# Side-chain replacements in a minibinder for a Nocardia DUF6294 protein

The target is a DUF6294 family protein from an unclassified Nocardia.

Target sequence: MTTTRSSRLRRLAPLAAAVLALGVFGATTSAGPASAAAQKWYSWDHDLHSGDCTLFGGAKWTIDSDGHAWFDGTVTSSSNDDAWLMWAELRDSNGAVLTTLHNVHYYDYNDQAKFSQNLPDKHKKYRWFADGSFNKNLYPLVAKMNLRSHC

Starting minibinder sequence: DDFPDDDVDVSKLSIDEKLIYYYKQIVKNLKRFLYLASRYKKDPGNEFLREAAEYFKEKAQYYARKFLRALAQ

Modelled complex:
């Protein structure tokens, strides 16, 4: 009998089991009060393409008056080991850039505005949720959003 | 219930490498779930927070199943 890495990892089985025991989230709170923060949304009704990658139509960014932003979209690549990179510009009614969204969950010190989704398998579609932030004082001025993408 | 792997080609991993990868994915997605769930408690009715929290919970559960399955090998 030897102590192995998988033997030590076996003691993590209770964590995995506890995670499986989580129920449907939100089922008990579906009748909760509506959000108090004002919101705007920007959506793309058609597929967007960059290199070998596709962001399917129906992608949406929502921003709120508290300076939060959130993305929901689906991406794929016709190549393995790819990645979709995205930058989101908030613009005023004249099209001038007010700011670029900052990524809450990914911190590249040299590019805090970069959102990325790895696409390792060309046979899969990847649901992509992203969470961003911006200076909330700009919210009343935001009229447009522009995406810059690279894959 | 087939979620895509985000970062690696799992077919190229040894069993020990799979276990480590799946565990890291459980923790990563569980932390994202807990963060979004805490925001939802303060902003109930926010559909984005509910959907995103549910997504990361399901993804953590996907990797938990993978972890337990690989551990049984």
């Amino acid at each position: 009998m030897t102590t192995t890495r998988s033997s030590r990892l076996r003691r993590l089985a209770p964590l995995a089991a506890a995670v499986l025991a989580l129920g449907v989230f939100g089922a008990t709170t579906s009748a909760g009060p509506a959000s108090a923060a004002a919101q705007k949304w920007y959506s793309w009704d058609h597929d967007l393409h960059s290199g070998d990658c596709t962001l399917f139509g129906g992608a949406k960014w929502t921003i709120d008056s508290d300076g939060h932003a959130w993305f929901d979209g689906t991406v794929t690549s016709s190549s393995n080991d790819d990645a979709w990179l995205m930058w989101a510009e908030l613009r005023d009614s004249n099209g001038a850039v007010l700011t670029t969204l900052h990524n809450v969950h990914y911190y590249d010190y040299n590019d805090q505005a970069k959102f990325s989704q790895n696409l390792p398998d060309k046979h899969k579609k990847y649901r992509w949720f992203a969470d961003g932030s911006f200076n909330k004082n700009l919210y009343p001025l935001v009229a447009k959003m522009n995406l810059r993408s690279h894959c | 219930d087939d979620f895509p792997d985000d970062d690696v080609d799992v077919s190229k991993l040894s069993i020990d490498e799979k276990l480590i990868y799946y565990y890291k994915q459980i923790v990563k997605n569980l932390k994202r779930f807990l963060y979004l769930a805490s925001r939802y408690k303060k902003d109930p009715g926010n559909e984005f927070l509910r959907e995103a929290a549910e997504y990361f919970k399901e993804k953590a559960q996907y990797y938990a199943r993978k972890f337990l399955r690989a551990l049984a090998q």

All structures and binding effects described here come from computation, not measurement.

## Trial 1: phenylalanine in place of Leu68

Once the binder carries phenylalanine in place of Leu68, binding is expected to stay level with the starting design, which serves as the first baseline. The replacement puts an aromatic ring where the second helix had a branched aliphatic side chain. Neither design can be placed reliably on the target, so there are no contacts to compare, and the baseline keeps leucine.

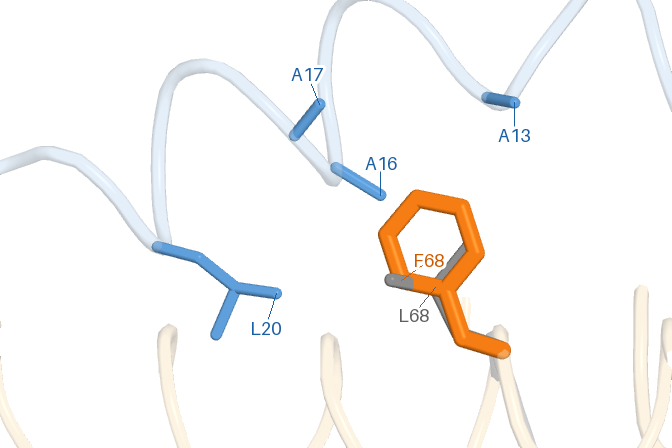
Phenylalanine (orange) in place of the binder's Leu68 (gray), with the target's Ala13, Ala16, Ala17 and Leu20 in blue. Dashes in these pictures mark polar contacts in a single prediction; the text counts only contacts that most of the models share.

## Trial 2: tyrosine in place of Pro44, phenylalanine in place of Glu51

Consider tyrosine in place of Pro44 and phenylalanine in place of Glu51, which together tend to leave predicted binding alone. The binder loses a rigid loop residue and a negative charge on its second helix. Despite the added aromatic surface, its position on the target remains uncertain, and neither replacement is kept.

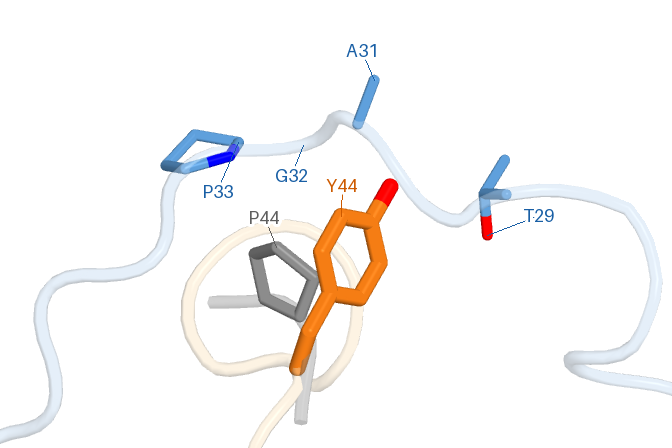
Tyrosine in place of the binder's Pro44, with the target's Thr29, Ala31, Gly32 and Pro33.

## Trial 3: isoleucine in place of Ala37

If we introduce isoleucine in place of Ala37, the prediction is steady binding. The binder's first helix gains hydrophobic bulk, but no dependable binding arrangement emerges. The starting design remains the baseline.

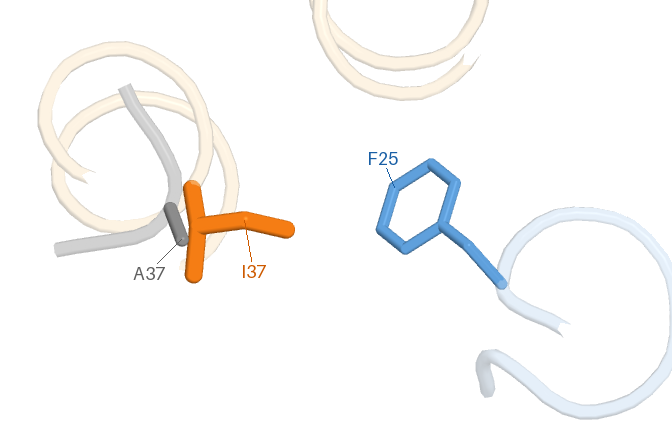
Isoleucine in place of the binder's Ala37, with the target's Phe25.

## Trial 4: lysine in place of Ala64

Lysine in place of Ala64, when put into the baseline, shifts predicted binding unfavorably. A long, charged side chain may be harder to accommodate than a methyl group at this point in the binder's second helix. Neither design offers trustworthy contacts against which to check that inference. Alanine stays.

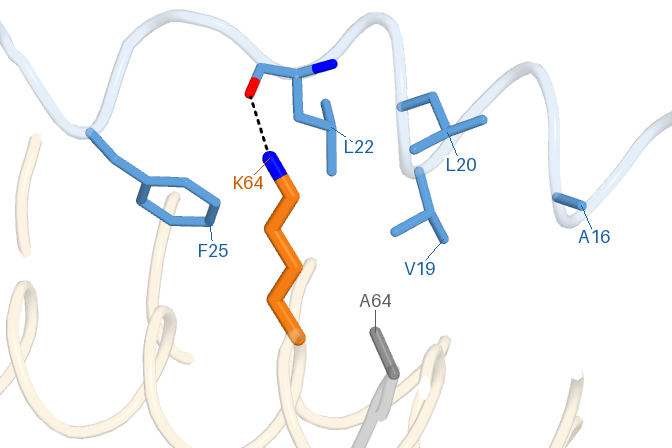
Lysine in place of the binder's Ala64, with the target's Ala16, Val19, Leu20, Leu22 and Phe25.

## Trial 5: valine in place of Pro4, phenylalanine in place of Lys57

The change to valine in place of Pro4 and phenylalanine in place of Lys57 seems to hurt predicted binding. One replacement relaxes a backbone restraint in the binder's opening loop, and the other trades a charge for a ring in its second helix. With the complex still poorly defined, the loss cannot be traced to either, and both are dropped.

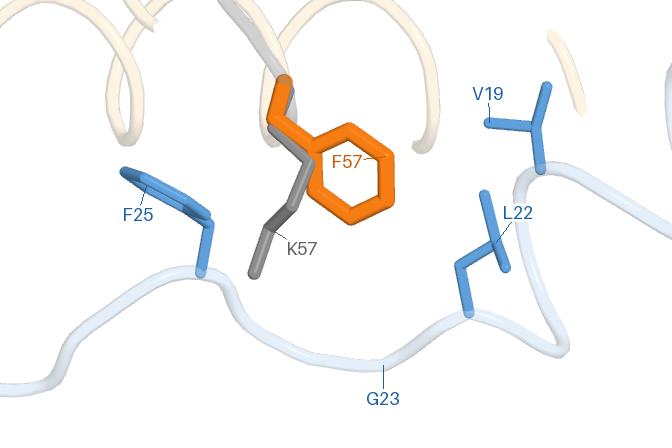
Phenylalanine in place of the binder's Lys57, with the old binder laid onto the new pose and the target's Val19, Leu22, Gly23 and Phe25 drawn.

## Trial 6: isoleucine in place of Phe48

Once the binder carries isoleucine in place of Phe48, binding is expected to increase relative to the baseline. The previously uncertain complex takes on a defined arrangement, in which Ile48, in the binder's second helix, rests against the target's Pro140 and Leu141.

Both side chains are hydrophobic, so shape is the likelier distinction. Compact, branched isoleucine may fit this nonpolar patch more readily than a broad, flat ring. This variant becomes the baseline.

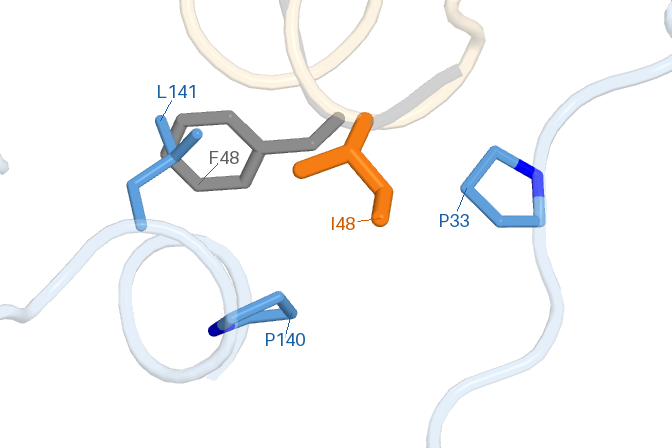
Isoleucine in place of the binder's Phe48, with the old binder laid onto the new pose and the target's Pro33, Pro140 and Leu141 drawn.

## Trial 7: alanine in place of Ser38

Consider alanine in place of Ser38, which tends to leave modelled binding as it is. Neither residue makes a lasting contact with the target from this site in the first helix, which may be why the hydroxyl is dispensable. Elsewhere, the binder's Ile20 loses touch with the target's Leu9 at no evident net cost. The baseline retains serine.

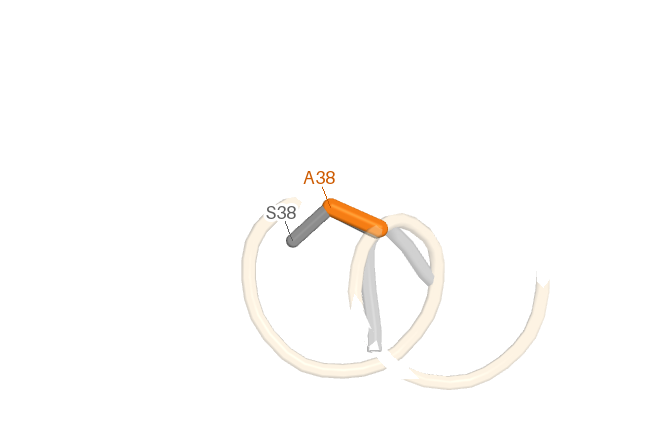
Alanine in place of the binder's Ser38, with no target residue near enough to be drawn.

## Trial 8: arginine in place of Lys12, asparagine in place of Tyr35

If we introduce arginine in place of Lys12 and asparagine in place of Tyr35, we can expect looser binding. In the baseline, the binder's loop residue Lys12 lies against the target's Tyr109. Its first-helix Tyr35 hydrogen-bonds to the target's Asp92 and Asn94 and leans on Asp92 and Ala96.

The variant no longer has a reliable position on the target. Arginine preserves the positive charge, whereas asparagine lacks tyrosine's reach and ring. That makes the second replacement the more plausible cause, although the trial does not separate them. Neither is kept.

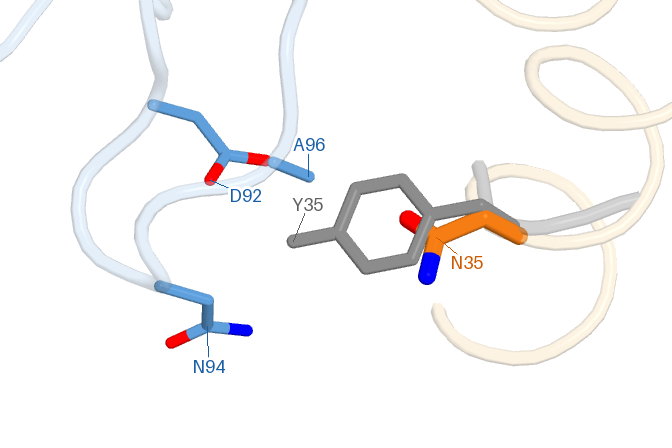
Asparagine in place of the binder's Tyr35, with the target's Asp92, Asn94 and Ala96.

## Trial 9: arginine in place of Lys57

Arginine in place of Lys57, set into the baseline's second helix, leaves predicted binding where it was. Lysine touches the target's Leu22 and hydrogen-bonds to the backbone of Gly23. Arginine gives up that bond and lies along Leu22, Gly23 and Val24 in the same loop.

The binder's Phe33 also gains contact with the target's Leu22, while its Arg50 parts from the target's Gly26. These gains and losses appear to cancel, and lysine stays.

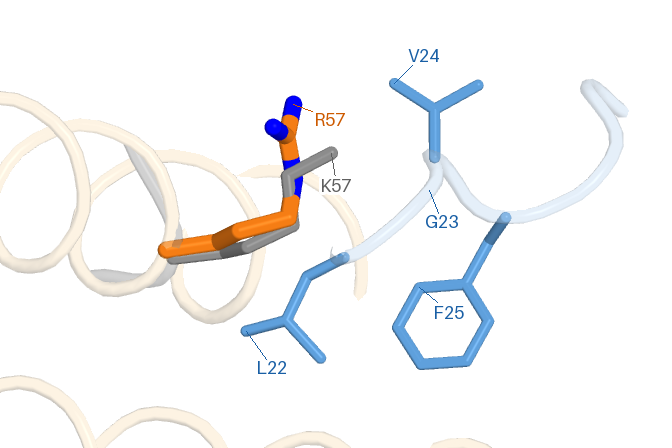
Arginine in place of the binder's Lys57, with the target's Leu22, Gly23, Val24 and Phe25.

## Trial 10: tyrosine in place of Arg32, phenylalanine in place of Leu68

The change to tyrosine in place of Arg32 and phenylalanine in place of Leu68 seems to help predicted binding greatly. In the binder's first helix, Arg32 hydrogen-bonds to the backbone of the target's Leu98. Tyrosine instead bonds to the target's Asp92 and sits against Leu98 and Leu141, a mixed site that plausibly suits a hydroxyl carried on a nonpolar ring. In the second helix, Leu68 meets the target's Ala13 and Ala16, and phenylalanine extends that coverage to Ala17 and Leu20. The small alanines probably leave room for its ring.

The binder also shifts on the target. Its Asp16 reaches the target's Leu9, and its Ile26 reaches the target's Ala16 and Val19. Meanwhile, its Asp9 loses a backbone hydrogen bond with the target's Tyr109, and its Tyr35 lets go of the target's Asp92.

Phenylalanine alone made no clear difference in trial 1, but that binder had no settled position, so the credit here belongs to the pair. Both enter the baseline.

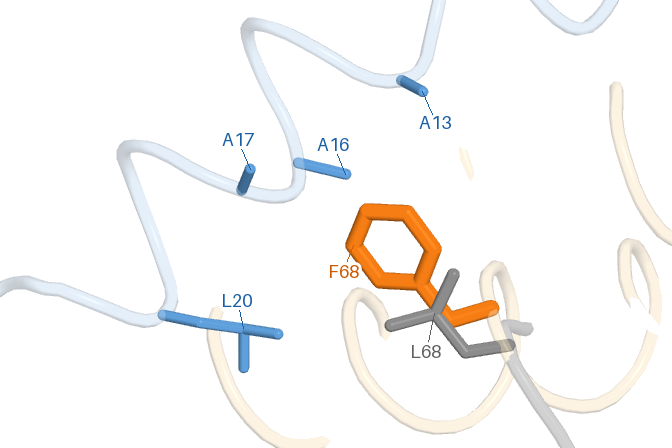
Phenylalanine in place of the binder's Leu68, with the target's Ala13, Ala16, Ala17 and Leu20.

## Trial 11: tyrosine in place of Phe68

Once the binder carries tyrosine in place of Phe68, binding is expected to stay level with the baseline. The ring still covers the target's Ala13, Ala16, Ala17 and Leu20, and tyrosine adds hydrogen bonds to the backbone of Ala13 and Ala17. These may only repay the cost of removing water from its hydroxyl. Phenylalanine is retained.

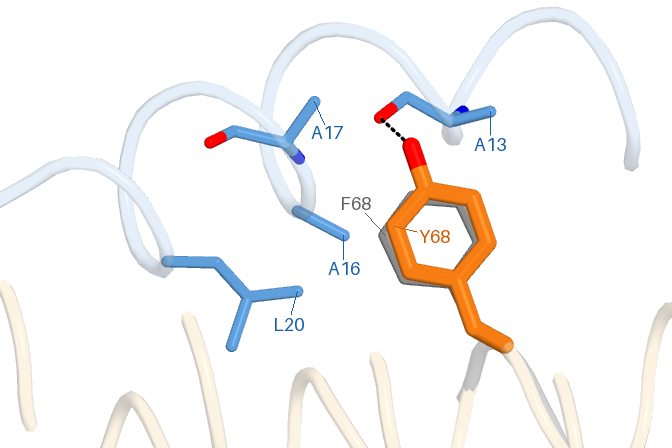
Tyrosine in place of the binder's Phe68, with the target's Ala13, Ala16, Ala17 and Leu20.

## Trial 12: tryptophan in place of Phe67

Consider tryptophan in place of Phe67, which tends to leave computed binding alone. From the binder's second helix, either side chain meets the target's Leu12, Ala13 and Ala16. The larger ring system finds no new partner, suggesting that phenylalanine already covers the available surface. The baseline is unchanged.

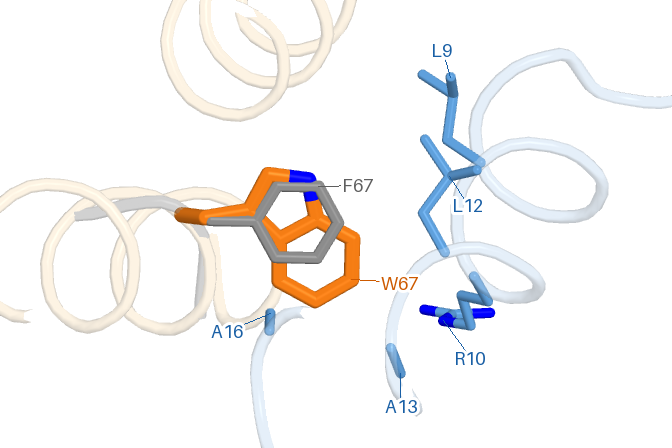
Tryptophan in place of the binder's Phe67, with the target's Leu9, Arg10, Leu12, Ala13 and Ala16.

## Trial 13: asparagine in place of Phe56, glutamate in place of Arg65

If we introduce asparagine in place of Phe56 and glutamate in place of Arg65, the prediction is much looser binding. Both sit in the binder's second helix, where Phe56 nestles against the target's Leu138 and Leu141 and Arg65 only grazes the target's Leu20. The variant has no dependable binding arrangement.

A small polar amide is a poor substitute for a ring among leucines, so lost hydrophobic contact is a reasonable explanation. The charge reversal could also contribute, and both replacements are discarded.

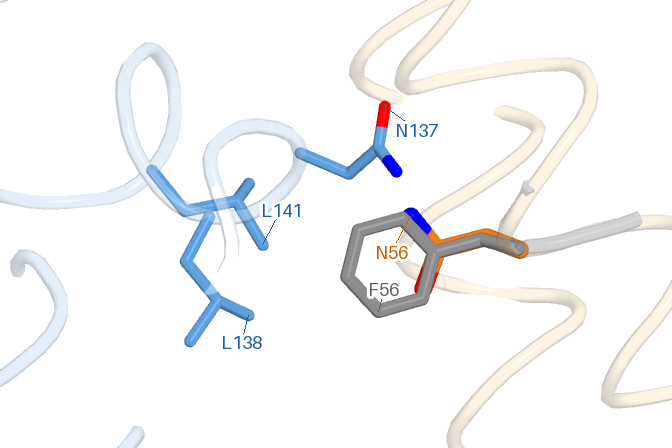
Asparagine in place of the binder's Phe56, with the variant laid onto the earlier design's pose and the target's Asn137, Leu138 and Leu141 drawn.

## Trial 14: phenylalanine in place of Ile48

Phenylalanine in place of Ile48, when restored to the baseline, shifts predicted binding sharply for the worse. Isoleucine now contacts the target's Ser65 and Pro140, and phenylalanine touches these as well as Tyr139, so the contacts alone do not explain the loss. The result nevertheless agrees with trial 6 and suggests that the ring fits awkwardly here. Isoleucine stays.

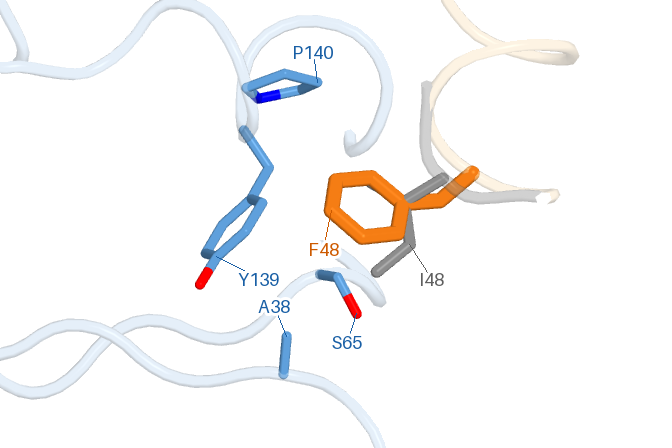
Phenylalanine in place of the binder's Ile48, with the target's Ala38, Ser65, Tyr139 and Pro140.

## Trial 15: isoleucine in place of Leu19

The change to isoleucine in place of Leu19 seems to help predicted binding. Both isomers reach from the binder's first helix to the target's Leu9. Farther away, the binder's Tyr32 now presses against the target's Asp92 in addition to hydrogen-bonding with it. Branching closer to the backbone may subtly adjust how the helix sits, though the local contacts reveal no cause. This variant becomes the baseline.

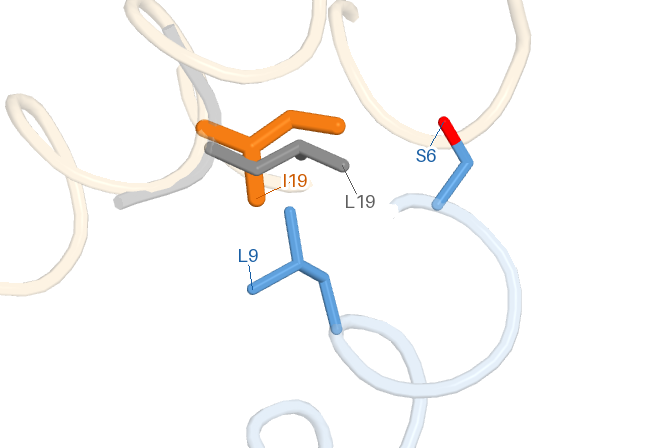
Isoleucine in place of the binder's Leu19, with the target's Ser6 and Leu9.

## Trial 16: serine in place of Glu51

Once the binder carries serine in place of Glu51, binding is expected to remain about level with the baseline. This second-helix position exchanges a salt bridge with the target's Lys136 for a hydrogen bond to the neighboring Asn137.

The backbone of the binder's Ala52 also bonds to that asparagine, and its Glu54 meets the target's Val24, while its Tyr32 loses its close packing against the target's Asp92. The new contacts may offset those lost, and glutamate is retained.

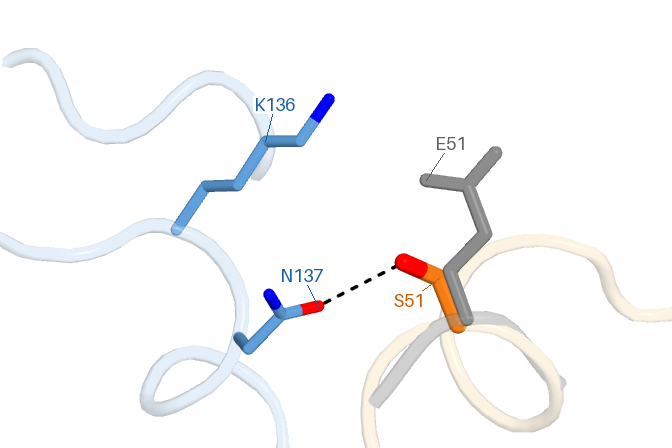
Serine in place of the binder's Glu51, with the target's Lys136 and Asn137.

## The resulting design

The best design overall comes from trial 15. It carries isoleucine in place of Leu19, tyrosine in place of Arg32, isoleucine in place of Phe48 and phenylalanine in place of Leu68. It is predicted to bind far better than the starting design, through a confidently modelled interface.

Final minibinder sequence: DDFPDDDVDVSKLSIDEKIIYYYKQIVKNLKYFLYLASRYKKDPGNEILREAAEYFKEKAQYYARKFFRALAQ

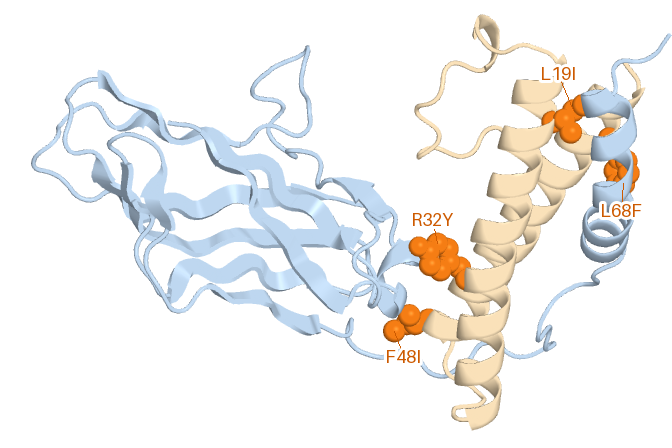
The whole final complex, with the target in pale blue, the binder in pale orange and the side chains that differ from the start as orange spheres.

## What this target wants from a binder

The predictions favor nonpolar coverage of the target's helical stretch from Leu9 to Leu20. The binder supplies Ile19, Ile20 and Leu71 around the target's Leu9, followed by Tyr23, Ile26, Leu30, a small Ala64 and aromatic rings at positions 67 and 68. Its Phe33, Ala37, Tyr40 and Ala53 meet the target's Phe25, while its Glu54, Lys57 and Gln61 hydrogen-bond to the nearby target backbone. Many of these contacts are modelled without having been individually tested.

Around the target's Leu138, Pro140 and Leu141, the predictions favor a branched isoleucine at binder position 48, the best-supported single preference. Paired replacements also point to a hydrophobic ring at binder position 56 and to tyrosines at 32 and 35, with Tyr32 offering a hydrogen bond to the target's Asp92.

The predictions argue against phenylalanine at binder position 48 and, less directly, against lysine at 64 or short polar side chains at 35 and 56. They give no clear reward for a larger ring at 67 or extra hydrogen bonding at 68, and the salt bridge at 51 appears replaceable. Well-fitted nonpolar side chains seem to matter more here than added bulk or polar contacts.